The target is a ProQ/FinO domain protein from an unclassified Zobellviridae virus: MTLKGFRNYKRNIATLLSEFPMLLGTKDNPNVLSVGVLDDIKEHSAIPNYILKDVLNVWCSRIEYHRSMVSKGAFRWIDYSGVKPVLRVGKLPQSRKVWAWSQLGKRALNNPNVVVKYELYKLDNPLEQPRW

The starting binder is a nanobody (VHH): QVQLQESGGGLEQPGGSLRLSCATSGVTFNIVRIGWYRQAPGKQRELVATFEEDGSTYYADFVEGRFTISRDNAKNTVYLQMNGLRPEDTAVYYCHALKDSGSPVSGDNYWGQGTQVTVSS

This is the structural model for those sequences.
Amino acid sequence: MTLKGFRNYKRNIATLLSEFPMLLGTKDNPNVLSVGVLDDIKEHSAIPNYILKDVLNVWCSRIEYHRSMVSKGAFRWIDYSGVKPVLRVGKLPQSRKVWAWSQLGKRALNNPNVVVKYELYKLDNPLEQPRW
Amino acid sequence: QVQLQESGGGLEQPGGSLRLSCATSGVTFNIVRIGWYRQAPGKQRELVATFEEDGSTYYADFVEGRFTISRDNAKNTVYLQMNGLRPEDTAVYYCHALKDSGSPVSGDNYWGQGTQVTVSS
Repeated sequence: MTLKGFRNYKRNIATLLSEFPMLLGTKDNPNVLSVGVLDDIKEHSAIPNYILKDVLNVWCSRIEYHRSMVSKGAFRWIDYSGVKPVLRVGKLPQSRKVWAWSQLGKRALNNPNVVVKYELYKLDNPLEQPRW
Repeated sequence: QVQLQESGGGLEQPGGSLRLSCATSGVTFNIVRIGWYRQAPGKQRELVATFEEDGSTYYADFVEGRFTISRDNAKNTVYLQMNGLRPEDTAVYYCHALKDSGSPVSGDNYWGQGTQVTVSS
């Protein structure tokens, strides 16, 4: 990511966090989003749709987001089909949590600066898909 | 690719019932949302009922307990049982599926051809 691209990202994510704080959570404690969330909010954001997708992809690629997938176990979305928007919460499928665990493990193996954080989340089980 | 085929629409009287079916085929293992939308003439398409990724169901406010979404995984079919039909339910009803496309927040949308429901006295 270029310096200009990073400054654009920082501005756009600040806008998005202001628009949908209960959906997104905070920088250090993000909420997990439904796969369909972009389609749900694209007509309700000041950010152009093509930029919105890129911003959310960067946001969801962060270690803090993968950490939330493992620790929170829930996903969120906003339902605009009624008179007022409604924040909804669903149970995150186990396969999504297992995937997030694998990403955290890869980060720890590939980056010494991440090892300490990974040790806080290490379980007795190996970094393989759970049976349940 | 996912193919969606609706059936079960038709003409009904107020207070009557219809059951819509949506047969799914193709690559279905990564469908994360599936359900029903409707579109009346001159209006925007609107959500009626859906299964979300965790299997929970959601209904639009106007359904008011009259419709029930269900599924039979052995038949790869999603149903909409419509009871207490009203003239304002007159619309084309579409089956919709959202597939995980590899993006954490965006998927691929698939629509059926639609089935007409007409409610008139």

The site on the target has two parts. One runs from L33 to D39 and takes in nearby helical residues such as L56, N57 and C60; the nanobody's CDR3 lies here. The other, facing CDR2, includes the strand residues F75, W77 and R88 to K91, with P93 and R96 beyond them. CDR1 reaches the target's S34 and V35.

All structures and outcomes here come from computation, not from experiment. Residues are numbered sequentially along each chain, without an antibody numbering scheme. Each candidate is made from the best design so far, the parent sequence, and compared with it.

## Candidate 1

Could V105→W, in CDR3, weaken the interaction with the target?

Result: Yes, it is predicted to weaken it. The binder's V105 rests against the target's L33, V37 and L56, with a backbone hydrogen bond to L38. With tryptophan, no reliable pose emerges. The large ring probably cannot fit where valine does.

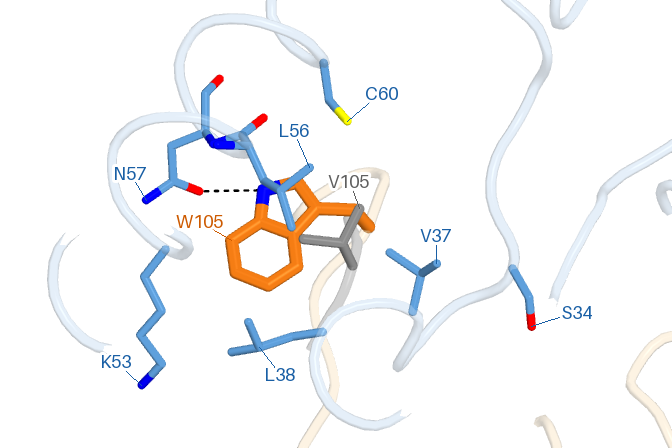
V105→W near the target's V37, L38 and L56, with the old side chain gray, the new one orange and target residues blue. Only one of the repeated predictions is pictured each time, with dashes for its possible hydrogen bonds; the description keeps to bonds found in a majority of the models.

## Candidate 2

True or false: with V105→G and D108→S, both in CDR3, the binder holds the target less tightly than the parent sequence does.

Result: True, it is predicted to bind less tightly, and its placement is uncertain. Glycine removes the side chain that meets the target's V37 and L56, while the binder's D108 has no lasting contact to lose. The missing valine is the likelier cause, though the substitutions are not tested separately.

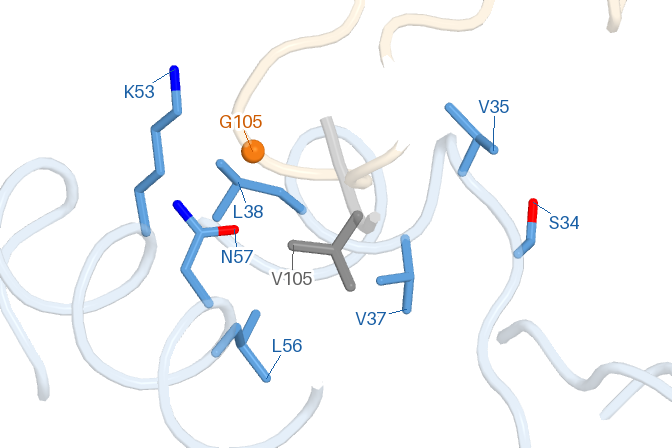
V105→G, overlaid on the parent's pose, near the target's V37, L38 and L56.

## Candidate 3

Does Y58→L in CDR2, together with D100→F in CDR3, hurt binding?

Result: No, predicted binding is essentially unchanged. Leucine keeps tyrosine's contact with the target's W77 and trades R88 for D79. Phenylalanine lies against the target's V35, R96 and W99, where aspartate only grazes V35. However, the binder's N109 loses its hydrogen bond to the target's D39. Gains and losses may cancel, and the parent sequence stays.

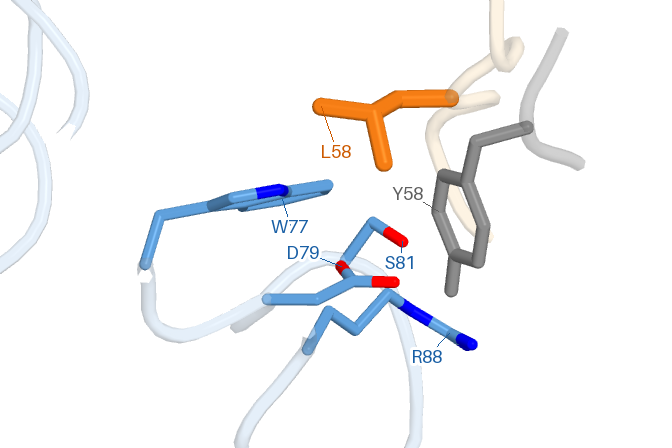
Y58→L beside the target's W77, D79 and R88.

## Candidate 4

Might Y58→N on its own make this nanobody a weaker binder?

Result: Not weaker; it is predicted to be much stronger. Asparagine gives up tyrosine's contact with the target's W77, stays against R88 and adds a hydrogen bond to the backbone of V89. A small amide is well suited to pairing with exposed strand backbone.

The binder's R33 and framework residue L47 now settle against the target's W77, perhaps helped by the ring's removal, although R33 loses its salt bridge to the target's D40. This candidate becomes the parent sequence.

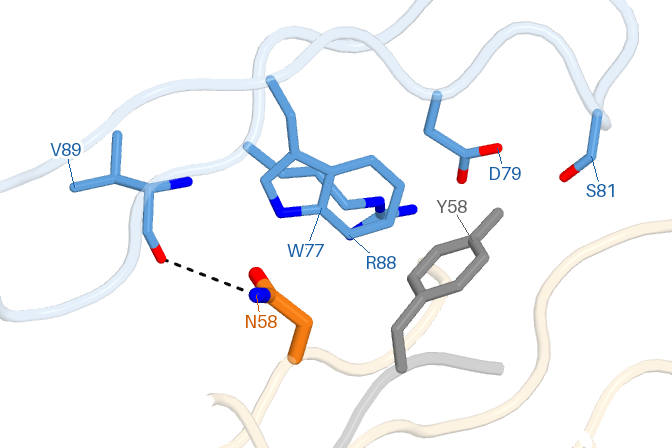
Y58→N beside the target's W77, R88 and V89.

## Candidate 5

Could R33→E, in CDR1, weaken the interaction?

Result: Yes, it likely weakens it greatly. The binder's R33 hydrogen-bonds to the target's S34 and lies against W77, and the glutamate variant finds no dependable pose. Glutamate is shorter, oppositely charged and unable to donate that bond, any of which could matter.

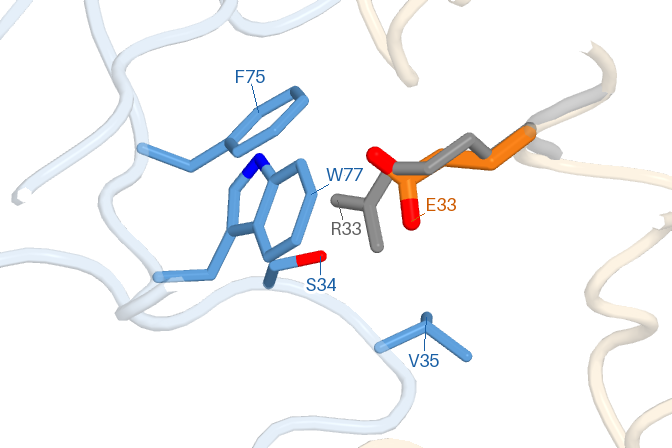
R33→E, overlaid on the parent's pose, near the target's S34 and W77.

## Candidate 6

True or false: the L98→E variant, altered in CDR3, binds less tightly than the parent sequence.

Result: True, it is expected to bind far less tightly. The binder's L98 sits against the target's V35 and G36, whereas the variant cannot be placed with confidence. Those residues offer no compensating charge, so burying a carboxylate there is probably costly.

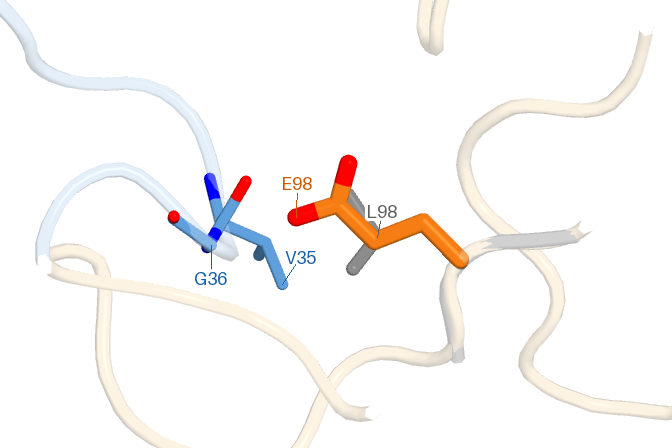
L98→E, overlaid on the parent's pose, near the target's V35 and G36.

## Candidate 7

Does N58→F, in CDR2, hurt binding?

Result: Yes, it hurts predicted binding badly, and no convincing pose remains. Phenylalanine's side chain cannot make asparagine's hydrogen bond to the target's V89 backbone, which supports the value of that bond. The contacts do not explain why it loses the pose when the similar tyrosine holds one.

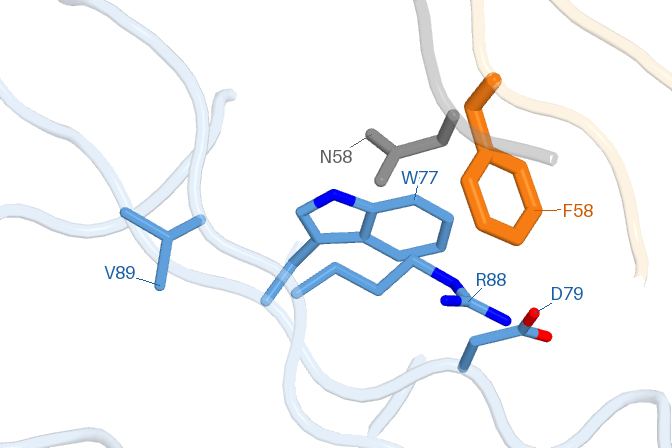
N58→F near the target's W77, R88 and V89.

## Candidate 8

Would R33→W in CDR1, combined with E52→D in CDR2, make a weaker binder?

Result: Yes, a much weaker one in the prediction. Tryptophan still meets the target's W77 but lacks arginine's hydrogen bond to S34. Glutamate lies along the target's F75, W77 and G90, while the shorter aspartate only brushes W77. The binder's L47 also comes away from the target's W77, D79 and S81. Either substitution could be responsible.

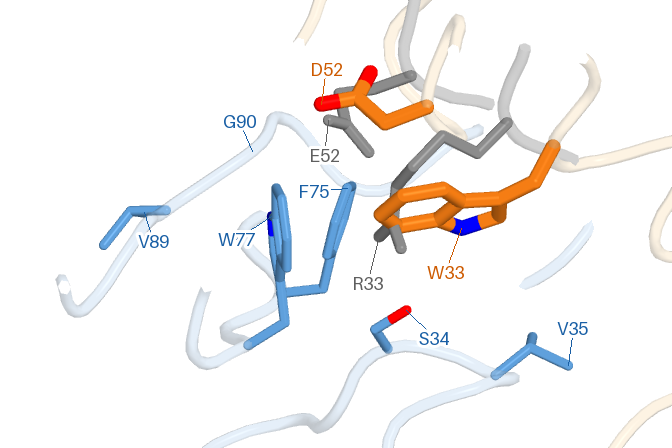
R33→W and E52→D near the target's S34, F75, W77 and G90.

## Candidate 9

Could R33→H, in CDR1, weaken the interaction?

Result: Yes, a large loss is predicted, with no trustworthy pose. Histidine can donate hydrogen bonds, but it is short and mostly uncharged. Taken with glutamate and tryptophan, this suggests that arginine's long, positive side chain is what bridges the target's S34 and W77.

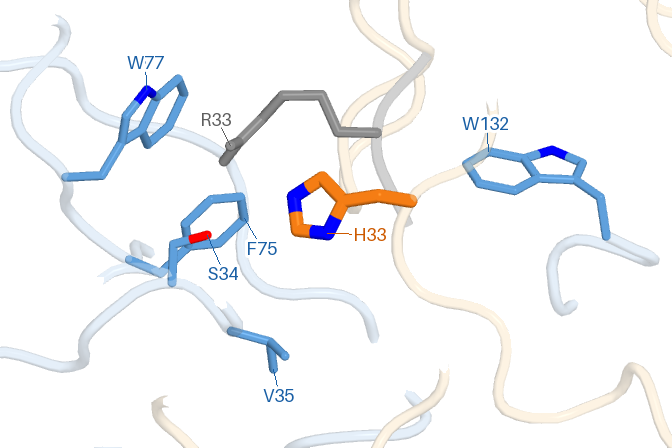
R33→H near the target's S34, F75 and W77.

## Candidate 10

True or false: with S103→M and S106→T, both in CDR3, the binder holds less tightly than the parent sequence.

Result: False; computed binding is roughly equal. Methionine gives up serine's hydrogen bond to the target's N57 and only skims K53 and N57. Threonine turns a faint contact with the target's L38 into a firmer one. These positions seem tolerant, or the effects offset each other. The parent sequence stays.

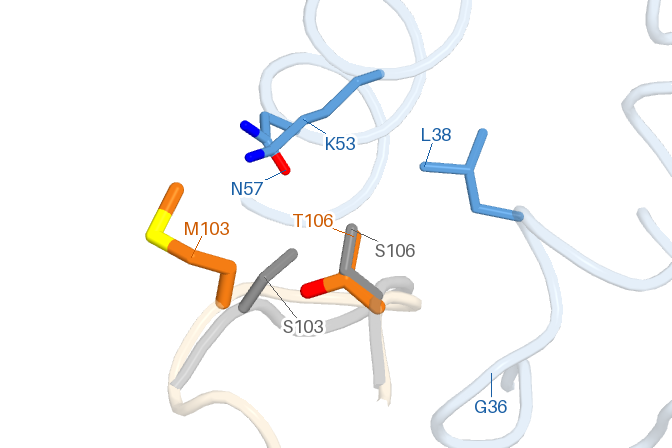
S103→M and S106→T near the target's L38, K53 and N57.

## Candidate 11

Does G107→F, in CDR3, hurt binding?

Result: Yes, modelled binding suffers severely, and the pose becomes uncertain. The binder's G107 only grazes the target's V35, G36 and D39, but light contact need not mean spare room. A ring may collide with this stretch, or the loop may need glycine's backbone freedom.

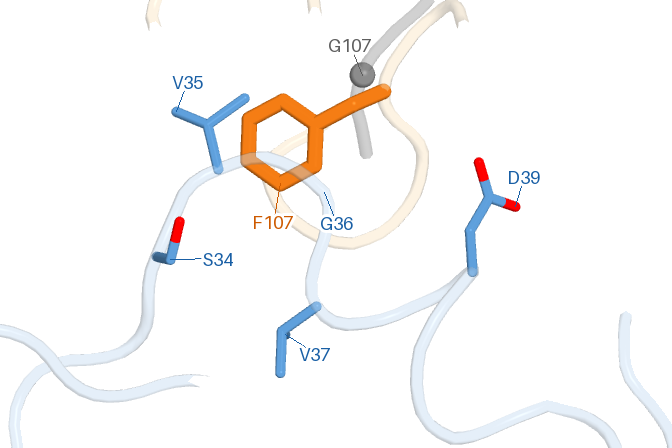
G107→F, overlaid on the parent's pose, near the target's V35, G36 and D39.

## Candidate 12

Might N58→D in CDR2, along with L98→H in CDR3, make a weaker binder?

Result: Yes, it is predicted to be far weaker, without a reliable placement. Aspartate resembles asparagine in shape but cannot donate a hydrogen bond to the target's V89 backbone. Histidine puts a polar ring where leucine meets the target's V35 and G36. Both are plausible causes, and this pairing cannot separate them.

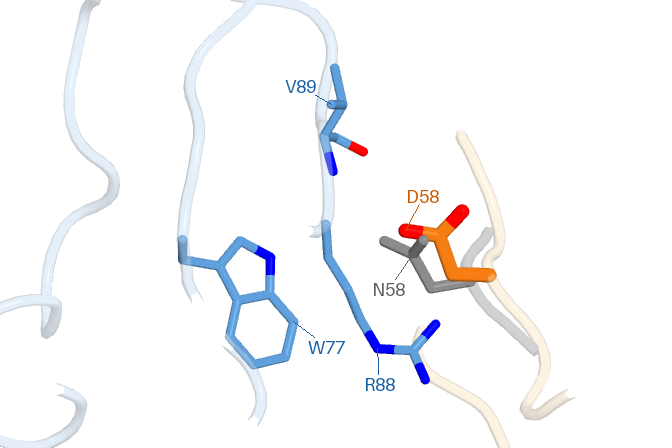
N58→D, overlaid on the parent's pose, near the target's R88 and V89.

## Candidate 13

Could V105→T and N109→D, both in CDR3, weaken the interaction?

Result: Yes, they likely weaken it sharply, leaving no credible pose. Threonine keeps valine's shape but brings a hydroxyl to the target's nonpolar V37 and L56. Aspartate replaces a hydrogen bond to the target's D39 with a possible repulsion between acids. Each keeps the size while changing the chemistry, and either or both may be at fault.

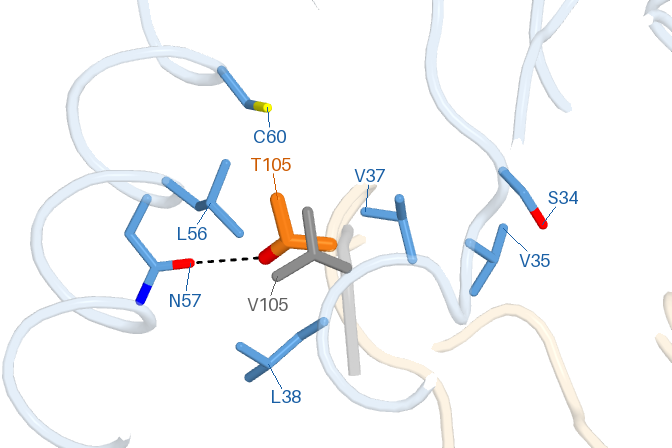
V105→T near the target's V37, L38 and L56.

## Candidate 14

True or false: with E52→M in CDR2 and G107→K in CDR3, the binder holds less tightly than the parent sequence.

Result: True, far less tightly by prediction. Methionine keeps glutamate's contact with the target's W77 but loses F75 and G90. Lysine, replacing the barely engaged glycine, presses against the target's K53, bringing positive charges together. The pose shifts, and the binder's R33 and L47 leave the target's W77. Repulsion may contribute, but its share is unknown.

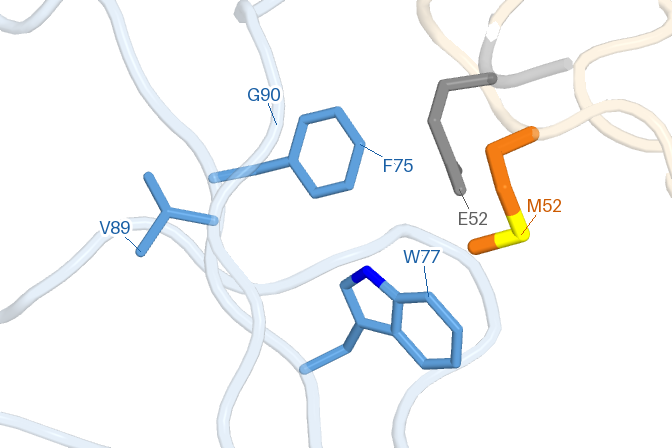
E52→M near the target's F75, W77 and G90.

## Candidate 15

Does T50→V with S56→N, both in CDR2, hurt binding?

Result: No, it is predicted to help. Threonine only brushes the target's W77, and valine makes no consistent contact. At binder position 56, serine skims the target's G90 and K91, whereas asparagine rests on G90 and hydrogen-bonds to the K91 backbone. This echoes the binder's N58 on the same strand and plausibly explains the gain, though neither substitution is tested alone. Both pass into the new parent sequence.

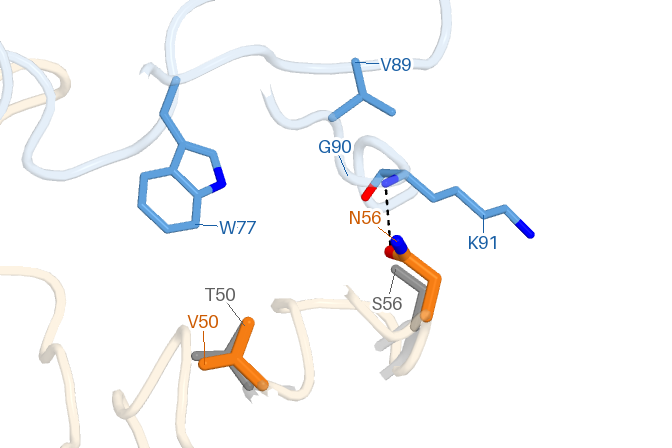
S56→N and T50→V near the target's W77, G90 and K91.

## Candidate 16

Would D54→L and N56→L, both in CDR2, make a weaker binder?

Result: Yes, a far weaker one is expected. Between them, the leucines still cover the target's G90, K91 and P93. What disappears is aspartate's salt bridge to the target's K91 and asparagine's hydrogen bond to its backbone. Nonpolar contact apparently cannot replace this polar pairing.

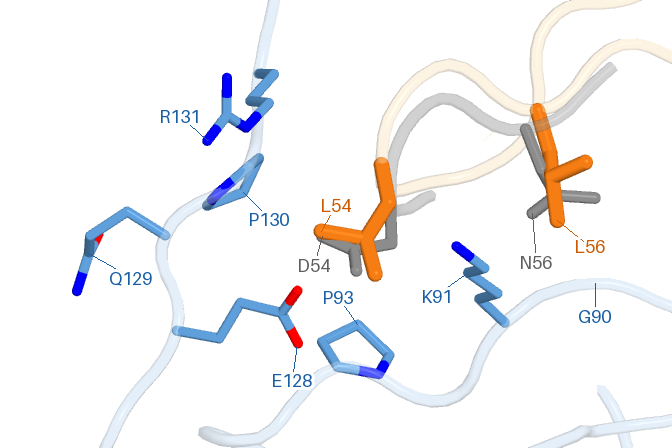
D54→L and N56→L near the target's G90, K91 and P93.

## Candidate 17

Could D54→S in CDR2, together with K99→W in CDR3, weaken the interaction?

Result: Yes, it likely weakens it greatly, and no clear pose is found. Serine cannot form aspartate's salt bridge with the target's K91. Tryptophan adds bulk where lysine only grazes the target's V35. The result fits a role for the salt bridge, but crowding could also explain it.

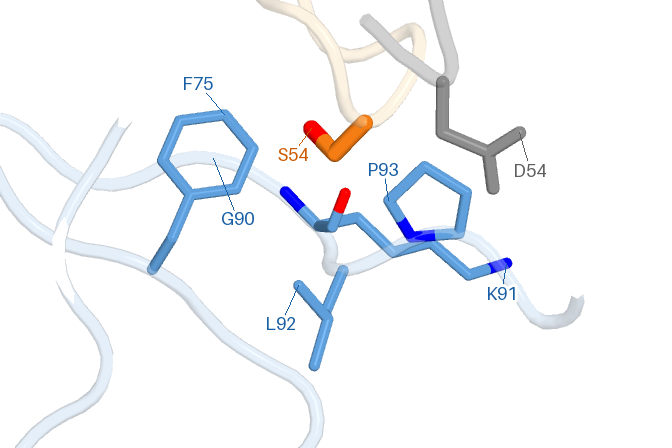
D54→S, overlaid on the parent's pose, near the target's K91 and P93.

## Candidate 18

True or false: the S106→L variant, altered in CDR3, binds less tightly than the parent sequence.

Result: False; predicted binding is about equal. Leucine settles against the target's L38 and K53, which serine hardly reaches, while the binder's framework residue Y37 loses contact with the target's S81. As with threonine here, extra contact brings no clear benefit, and the parent sequence stays.

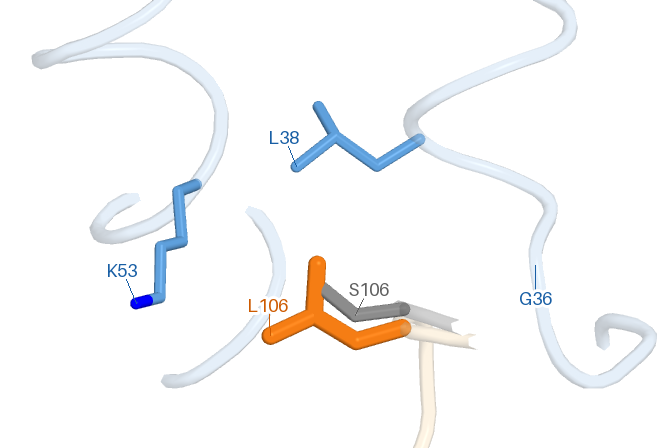
S106→L near the target's G36, L38 and K53.

## What this target wants

The best design is candidate 15, carrying T50→V, S56→N and Y58→N: QVQLQESGGGLEQPGGSLRLSCATSGVTFNIVRIGWYRQAPGKQRELVAVFEEDGNTNYADFVEGRFTISRDNAKNTVYLQMNGLRPEDTAVYYCHALKDSGSPVSGDNYWGQGTQVTVSS

It is predicted to bind far better than the starting nanobody, with a confidently modelled interface.

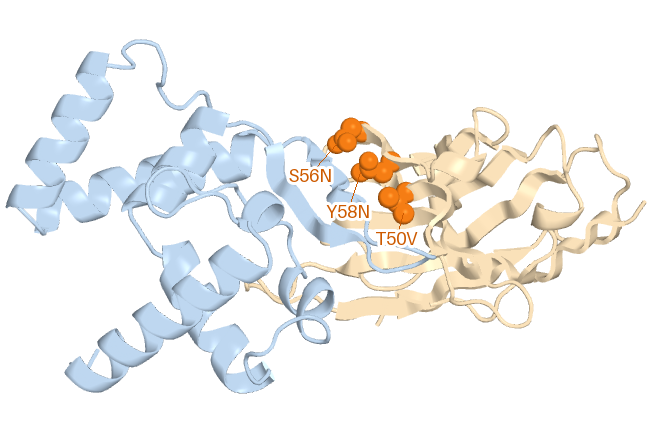
The final complex, with the target pale blue, the binder pale orange and the side chains that differ from the start as orange spheres.

Along the target's R88 to K91 strand, the predictions favor short polar side chains in CDR2. The binder's N58, which hydrogen-bonds to the target's V89 backbone, has the clearest support. The binder's N56 and D54 engage the target's K91 through its backbone and its charge, and E52 lies on the target's F75 and G90, though these are only tested in paired substitutions. In CDR1, the predictions favor R33 to span the target's S34 and W77.

In CDR3, they favor compact nonpolar contacts: V105 against the target's V37 and L56, and L98 against its V35. They also lean toward keeping the binder's G107 and the N109 amide that meets the target's D39. Binder positions 103 and 106 appear more forgiving.

The predictions argue against large rings at binder positions 58, 105 and 107, an acid at 33 or 98, and swapping CDR2's polar pairings for nonpolar contact. Less certainly, they discourage placing like charges beside the target's D39 or K53.